# Reading a nanobody interface on coronafacic acid dehydratase

We start with a nanobody of 121 residues, set against coronafacic acid dehydratase from Pseudomonas savastanoi pv. glycinea. Every structure and binding effect here is a model's prediction, with no experiment behind it.

Here is the target: MSLPESDKQPRAQRTMGFTELKTWLRHRHPMVYLDRVLDYEPGVQIKTLMAVSGQTDALAGHFPERAIYPASHLMQAISQSAIILFQLSTSRLAGDEVTLVGSIKSRFTRPVVPGDLVIFQLDCESLRPDFFTFSCRATVDGRSVGMLKGSLVRKSLADLGEHLW

And here is the starting binder: QVQLVETGGGSVQAGDSLTLSCAASERTDNFDVLGWYRQVPGKEREPVAALIVLEMLPNYADSVEGRFTISRDNAKNTMYLRMSSLKPEDTAVYYCAAIRLTESGKLYTYWGQGTQVTVSS

Co-folded model of the target and the binder:
């Protein structure tokens, strides 16, 4: 009877390209902020990528010399990463279901600029079929640009219109 | 107390367009969802359209997708439902709704009084 190996083999990364990741979101152009899923483990974590282009409408301002990517769009990218992980960890949203962002706490510590590849590491903190809490770190070139803790609530559109009890 | 007032209902012919307005007593970005529901007498109120405010994400019932557009003007505290290619089946009382999600995950929904839309063949 042989003893198990002392070293563990790393598992293969689970990736999604842009076409596949879009199938997990209802958002459409120009509201899809993610370009890749780099890895995921249902119920555990997702790692995503956003490539910041100088051609984005988010930078179309009156002061082009201030090409800083808006924090609101980083938050939307993080929210979309959470929506994908929530569905991977439970089930795809039914046609009449939506997700709502509950609580949010965020801190963005460095600007994101055109040419950056932003990596979002999003970790599941608690998970129920209708409720998901998470934390996320955003990095560029391994350096932190921000972090966010938040929650998602899953509801049907009909349920949104009902009174309690 | 949040108040919502619908206007813009009326009688039109099949194929016509109509825009409903809903004036809110506070800013529309104070809510998590802005919605339109409709009710035919004897039936349950059903969702028509909803805007997830934070994400600016519209959602539509299958029966109206491609024909109806939900929008808002936050400066005017007003949400809209543009209805095109109207069918007799769209005849109903239309209600606007504003929905707030608390940090505990509970929902509070505020309703307008309703406005009648009647579509004749």
């Amino acid at each position: 009877m042989s003893l198990p190996e002392s070293d563990k083999q790393p598992r293969a990364q689970r990736t999604m390209g842009f076409t596949e990741l879009k199938t997990w979101l209802r958002h459409r152009h120009p509201m899809v902020y993610l370009d890749r899923v780099l890895d995921y483990e249902p119920g555990v974590q997702i790692k995503t990528l956003m490539a910041v282009s100088g051609q984005t409408d988010a930078l179309a301002g009156h002061f082009p010399e201030r090409a800083i990517y808006p924090a609101s769009h980083l938050m939307q990218a993080i929210s979309q990463s959470a929506i994908i992980l929530f569905q991977l960890s439970t089930s795809r949203l039914a046609g009449d279901e939506v997700t709502l962002v509950g609580s949010i706490k965020s801190r963005f510590t460095r600007p994101v600029v055109p040419g950056d590849l932003v990596i979002f590491q999003l970790d599941c903190e608690s998970l129920r079929p209708d409720f998901f809490t998470f934390s996320c770190r955003a990095t560029v070139d391994g350096r932190s640009v921000g972090m966010l803790k938040g929650s998602l609530v899953r509801k049907s559109l009909a349920d949104l219109g009902e009174h309690l009890w | 107390q949040v108040q919502l007032v619908e206007t813009g209902g009326g009688s039109v012919q099949a194929g016509d367009s109509l825009t409903l307005s809903c004036a809110a007593s506070e800013r529309t970005d104070n809510f998590d969802v802005l919605g339109w529901y409709r009710q035919v007498p004897g039936k349950e109120r059903e969702p028509v359209a909803a805007l997830i405010v934070l994400e600016m994400l519209p959602n539509y019932a299958d029966s109206v997708e491609g024909r109806f557009t939900i929008s808002r003007d936050n400066a005017k505290n007003t949400m809209y439902l543009r209805m095109s290619s109207l069918k007799p089946e769209d005849t109903a009382v239309y209600y606007c709704a504003a929905i707030r999600l608390t940090e505990s995950g509970k929902l509070y929904t505020y309703w307008g009084q309703g406005t009648q839309v009647t579509v004749s063949s």

We number straight along each chain, without an antibody scheme. The binder's Val33, Ile52, Leu54 and Leu101 cover hydrophobic strand residues of the target: Val98, Leu100, Val101 and Val153. To one side, CDR2 reaches the target's Arg26, His27 and Ser79. To the other, CDR3 and the framework meet the target's stretch from Lys155 to Gly161, where the binder's Tyr37 and Thr109 hydrogen-bond to the backbone.

## 1. L101M

The L101M variant's predicted affinity seems about the same as that of the starting design. Methionine rests against the target's Leu100 and Val153, just as leucine does. A flexible hydrophobic chain of similar size can apparently do the same job in CDR3. We keep leucine.

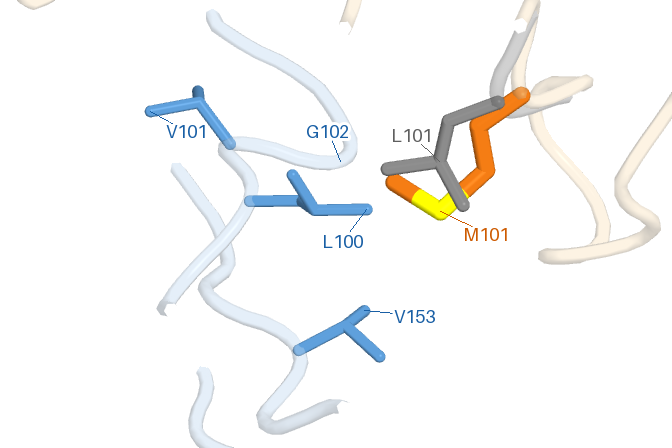
L101M beside the target's Leu100 and Val153, with the old side chain in gray, the new one in orange and target residues in blue. Each close-up shows one of several predicted models, with close polar atoms joined by dashes; the discussion ignores those that don't recur across predictions.

## 2. A50S, L54I and L101I

With A50S, L54I and L101I, the binder is predicted to hold the target far less firmly. Before, Ala50 grazes the target's Leu157, Leu54 touches Val101, and Leu101 meets Leu100 and Val153. Afterwards there is no reliable placement of the binder, so we have no new contacts to read and cannot single out a mutation. We drop all three.

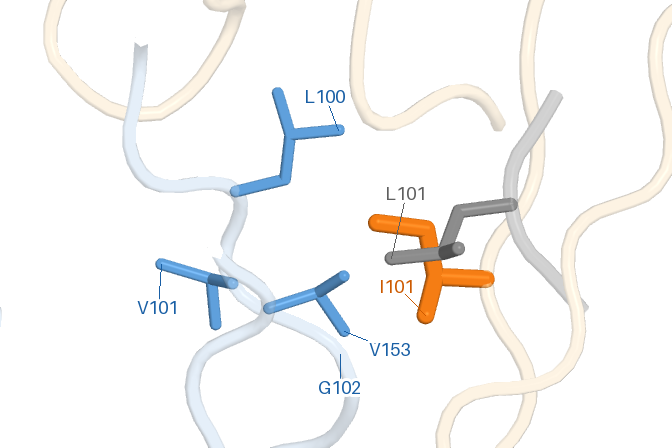
L101I near the target's Leu100, Val101 and Val153.

## 3. L107H

Relative to the starting design, L107H greatly strengthens the modelled association. Leucine at this CDR3 position lies against the target's Lys155 and Leu160. Histidine keeps both, reaches Leu164, and hydrogen-bonds to Lys155 and the backbone of Asp159. A compact ring that both donates and accepts hydrogen bonds plausibly suits this partly polar site.

Elsewhere, the binder's Asn59 trades its bond to the target's Arg26 for contact with Leu157, and Leu101 slips away from Val153. This variant becomes the best design so far.

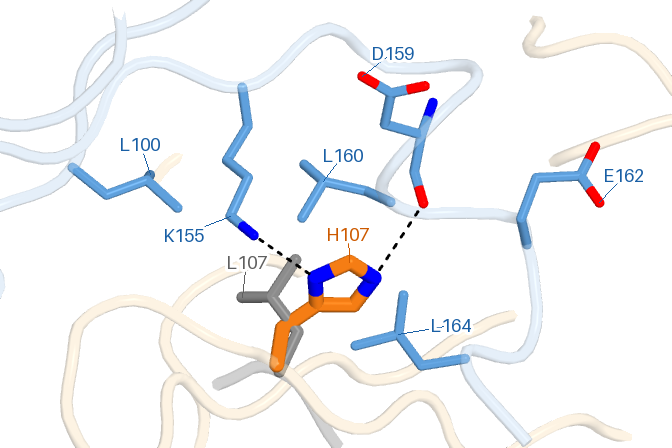
L107H among the target's Lys155, Asp159, Leu160 and Leu164.

## 4. N59V

Next is N59V, and predicted binding is essentially preserved. Asparagine in CDR2 touches the target's Val98 and Leu157, while valine touches Val98 and Arg26. This looks like an even exchange at a position that can do without a polar group. Asparagine stays.

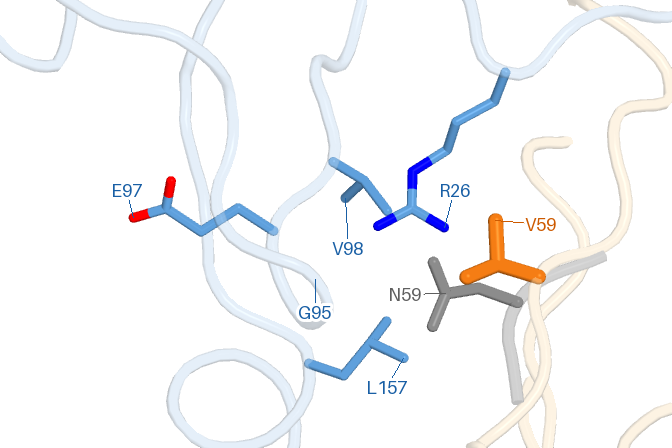
N59V with the target's Arg26, Val98 and Leu157.

## 5. E55D

The computed affinity of the E55D variant appears to match that of the best design so far. Aspartate is a carbon shorter and no longer leans on the target's His27, but it keeps the hydrogen bond, which may be enough. The binder's Asn59 also swings back from Leu157 to Arg26. We retain glutamate.

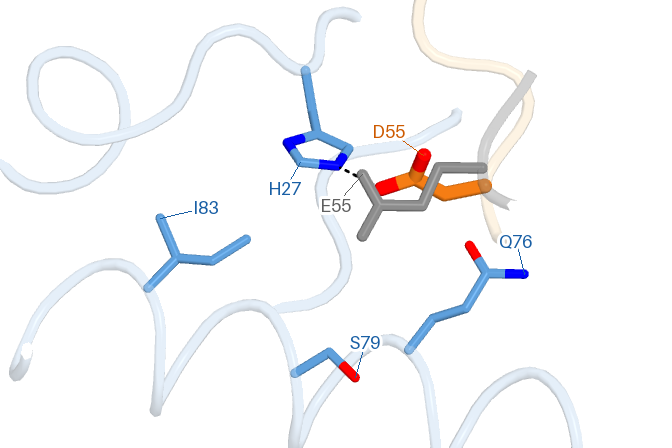
E55D near the target's His27 and Ser79.

## 6. L101F, S104G and G105F

With L101F, S104G and G105F, the binder's modelled grip is much looser. Phe101 adds the target's Lys155 and Leu160 to its contact with Leu100. Phe105 keeps glycine's backbone bond to Lys155 and reaches Gly102, Phe131 and Val153. Position 104 makes no lasting contact either way.

Meanwhile, the binder's His107 loses its hydrogen bond to Lys155, and Glu55 loses its bond to His27. The added bulk may be displacing polar partners, though this variant cannot tell us which mutation is responsible. None is kept.

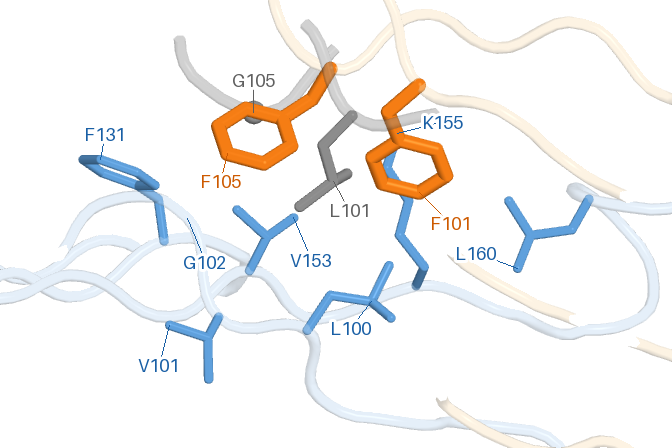
L101F and G105F with the target's Leu100, Phe131, Val153, Lys155 and Leu160.

## 7. L57V, I99V and H107N

Against the best design so far, L57V, I99V and H107N together weaken the predicted association. Val57 still meets the target's Arg26 and His27, and Val99 still meets Leu160. Asn107 keeps the bond to Lys155 and the contact with Leu160, but gives up Leu164, the broader contact with Lys155 and the bond to the Asp159 backbone. Those losses are suggestive, but all three side chains shrink, so the cause stays open. We set them aside.

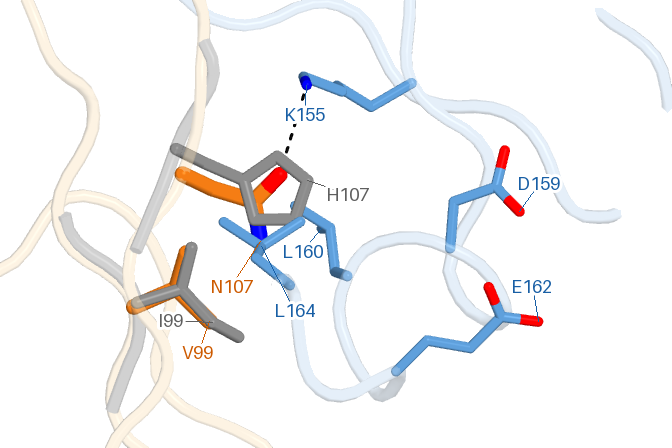
H107N and I99V near the target's Lys155, Asp159, Leu160 and Leu164.

## 8. V33I

We turn to V33I, and computed binding diminishes. Valine in CDR1 sits against the target's Leu100 and Leu160; isoleucine keeps Leu100 but swaps Leu160 for Leu157. The binder's Tyr37 loses its bond to the Gly161 backbone, and His107 loses its bonds to Lys155 and Asp159. One extra carbon seems enough to nudge this part of the interface out of alignment. Valine stays.

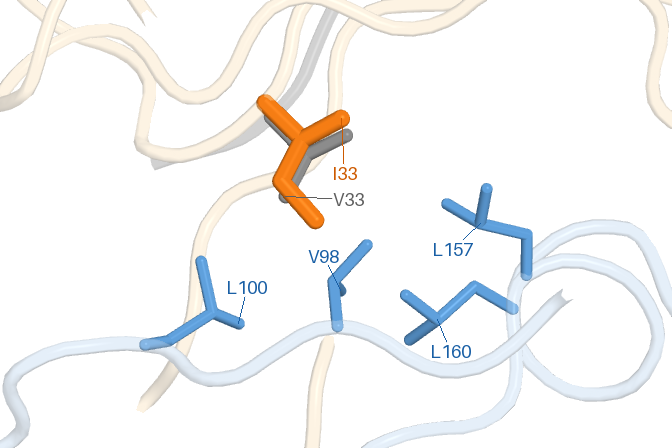
V33I among the target's Leu100, Leu157 and Leu160.

## 9. H107Y

The H107Y variant's predicted affinity falls far below that of the best design so far. Tyrosine still touches the target's Lys155 and Leu160 and bonds to the Asp159 backbone, but the Lys155 hydrogen bond and the Leu164 contact disappear. A new salt bridge between the binder's Glu65 and the target's Arg28 does not compensate. Histidine's advantage probably lies in its size and the placement of its nitrogens, so we keep it.

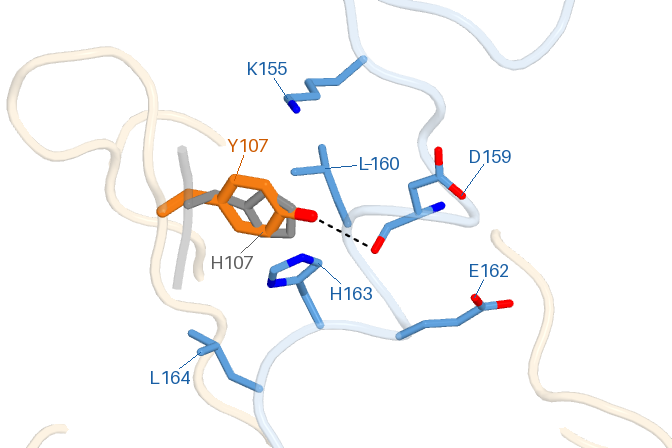
H107Y beside the target's Lys155, Asp159, Leu160 and Leu164.

## 10. L101F

With L101F alone, the binder is expected to hold on far less firmly. As in variant 6, the ring extends beyond the target's Leu100 to Lys155 and Leu160, and the binder's His107 loses its bond to Lys155. Phenylalanine likely intrudes on the surface that histidine uses. This mutation could by itself account for the drop in variant 6, and we discard it.

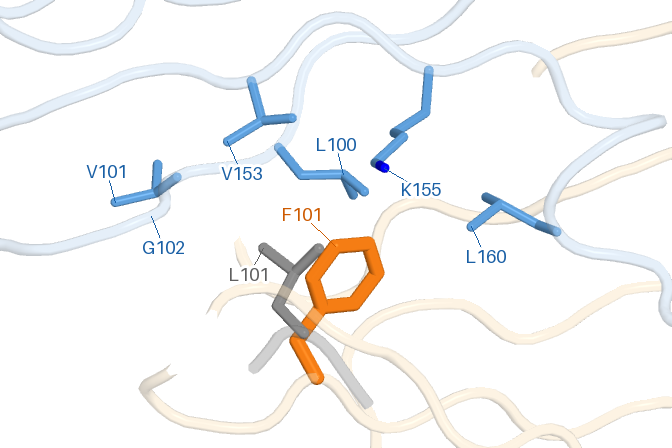
L101F with the target's Leu100, Lys155 and Leu160.

## 11. L101P

Compared with the best design so far, L101P sharply weakens the modelled association. Leucine covers the target's Leu100, whereas proline has no stable partner, and the binder's His107 now touches Leu100. Both Gly105 and His107 lose their bonds to the target's Lys155, and Tyr37 loses its bond to Gly161. Proline restricts the backbone and lacks an amide hydrogen, so it may reshape CDR3. Leucine remains.

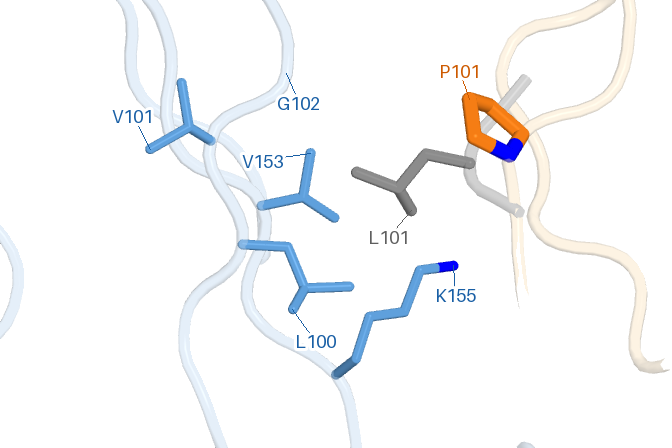
L101P near the target's Leu100, Val153 and Lys155.

## 12. S104G

Now comes S104G, and predicted binding is about unchanged. Neither serine nor glycine at this CDR3 position engages the target consistently, so there is presumably little to gain or lose. We leave serine in place.

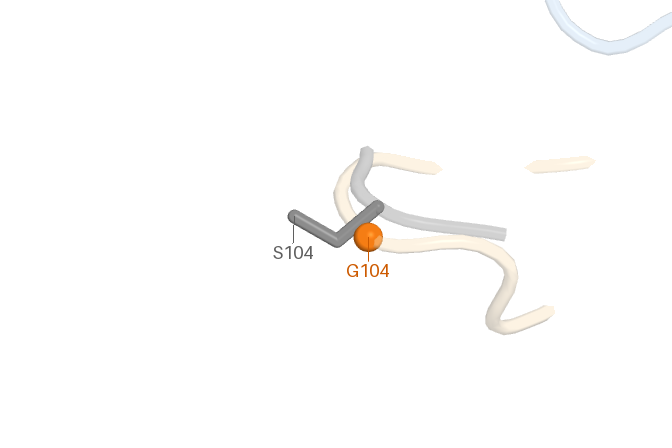
S104G, with no target residue close enough to be drawn.

## 13. L57W

The L57W variant's computed affinity appears lower than that of the best design so far. Tryptophan keeps leucine's contacts with the target's Arg26 and His27 and adds Arg28. The contacts alone do not explain the decline. We stay with leucine.

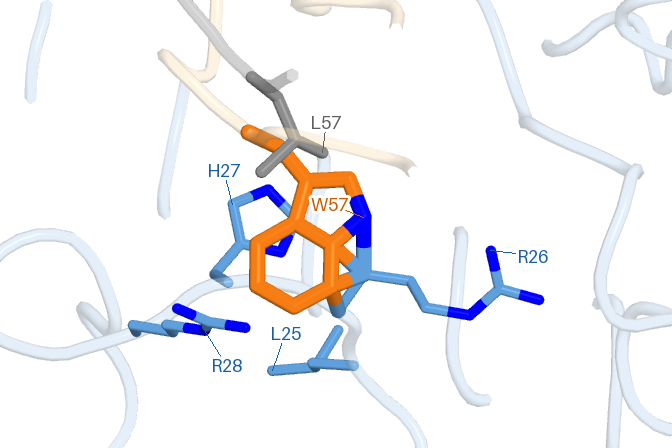
L57W along the target's Arg26, His27 and Arg28.

## 14. L54F

With L54F, the binder is predicted to hold the target more firmly. Leucine in CDR2 reaches only the target's Val101. Phenylalanine also meets Met75, Gln76 and Ile104, and its backbone hydrogen-bonds to Gln76. The ring seems to fill a largely hydrophobic space between helix and strand. The binder's Asn59 again moves from Leu157 to Arg26. This is now the best design so far.

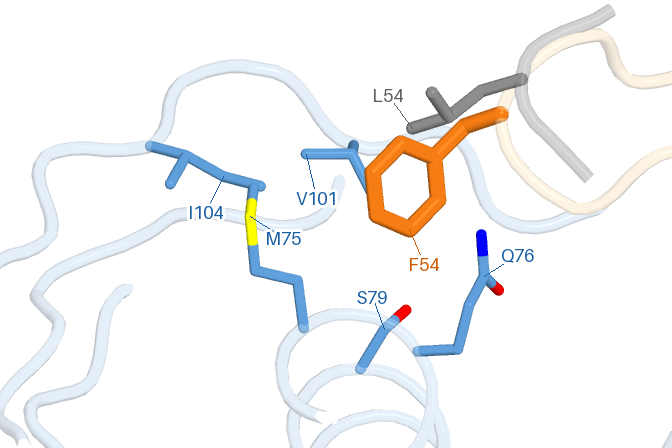
L54F among the target's Met75, Gln76, Val101 and Ile104.

## 15. D32N, N59V and Y108K

Relative to the best design so far, D32N, N59V and Y108K strengthen the computed association. Asp32 in CDR1 only brushes the target's Val101, while Asn32 hydrogen-bonds to its backbone. Val59 leans on Arg26, giving up asparagine's bond there and its contact with Val98. Neither tyrosine nor lysine at 108 has a steady partner, and the binder's Leu101 regains the target's Val153.

Asn32 is a tempting explanation, since an amide can donate a hydrogen bond and N59V made little difference earlier. But neither D32N nor Y108K is tested alone, so the credit belongs to the set. We carry all three forward.

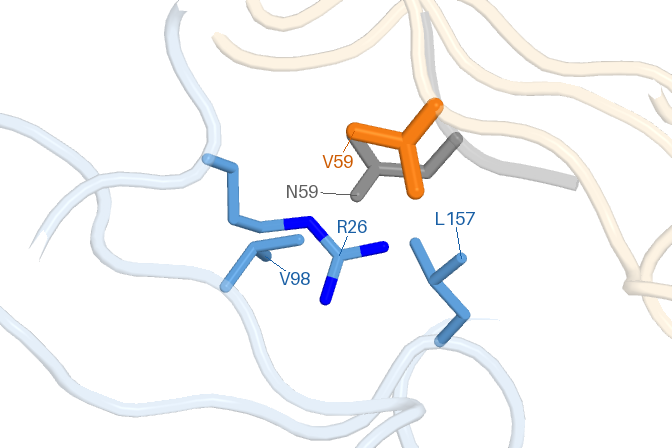
N59V beside the target's Arg26, Val98 and Leu157.

## 16. F54I, I99V and T109S

We combine F54I, I99V and T109S, and modelled binding declines. Ile54 keeps the target's Val101 and the bond to Gln76, but loses the ring's contacts with Met75, Ser79 and Ile104. Val99 still touches Leu160, and Ser109 still bonds to its backbone, while the binder's Tyr37 loses its bond to Gly161. Emptying the space around position 54 is a likely cost, though the other mutations may contribute. None is retained.

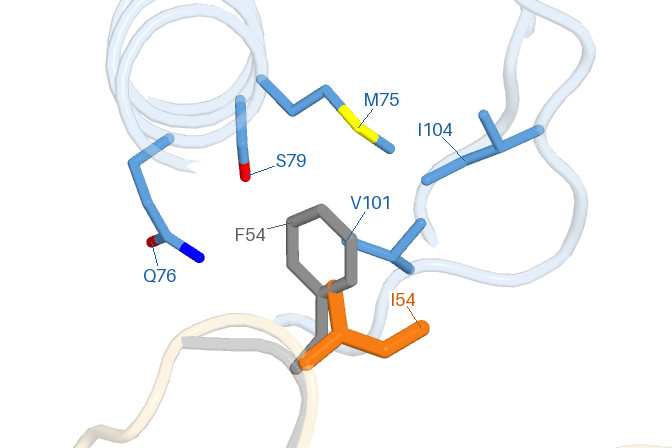
F54I with the target's Met75, Gln76, Ser79, Val101 and Ile104.

## 17. G105F

The G105F variant's predicted affinity looks level with that of the best design so far. The backbone bond to the target's Lys155 survives, and the ring finds Arg128 and Phe131. There seems to be room here, but no clear reward for filling it. Glycine stays.

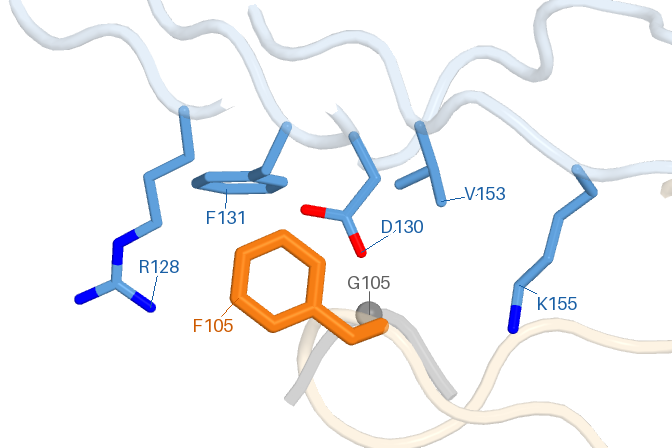
G105F near the target's Arg128, Phe131 and Lys155.

## What this target wants

The best design overall is variant 15, carrying D32N, L54F, N59V, L107H and Y108K. It has a confidently modelled interface and is predicted to bind far better than the start.

Its sequence is: QVQLVETGGGSVQAGDSLTLSCAASERTDNFNVLGWYRQVPGKEREPVAALIVFEMLPVYADSVEGRFTISRDNAKNTMYLRMSSLKPEDTAVYYCAAIRLTESGKHKTYWGQGTQVTVSS

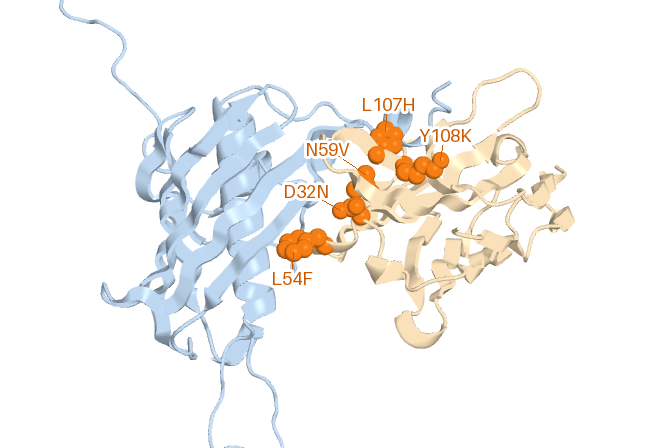
The whole final complex, with the target in pale blue, the binder in pale orange and side chains that differ from the start as orange spheres.

The predictions favor a snug hydrophobic center over the target's Leu100, with valine at binder position 33 and leucine or methionine at 101, supported by Ile52 and Ile99. They favor histidine at 107, bonding to the target's Lys155 and Asp159, and phenylalanine at 54, reaching between Met75 and Ile104. Asparagine at 32 is promising, though never isolated. The binder's Tyr37, Gly105 and Thr109 supply further hydrogen bonds along the target's stretch from Lys155 to Gly161.

There is latitude at binder position 55 for either acid, at 59 for asparagine or valine, and at 104 and 105. The predictions argue against isoleucine at 33, tryptophan at 57, phenylalanine or proline at 101, and tyrosine at 107. Above all, they favor adding bulk only where it leaves the hydrogen bonds around the target's Lys155 intact.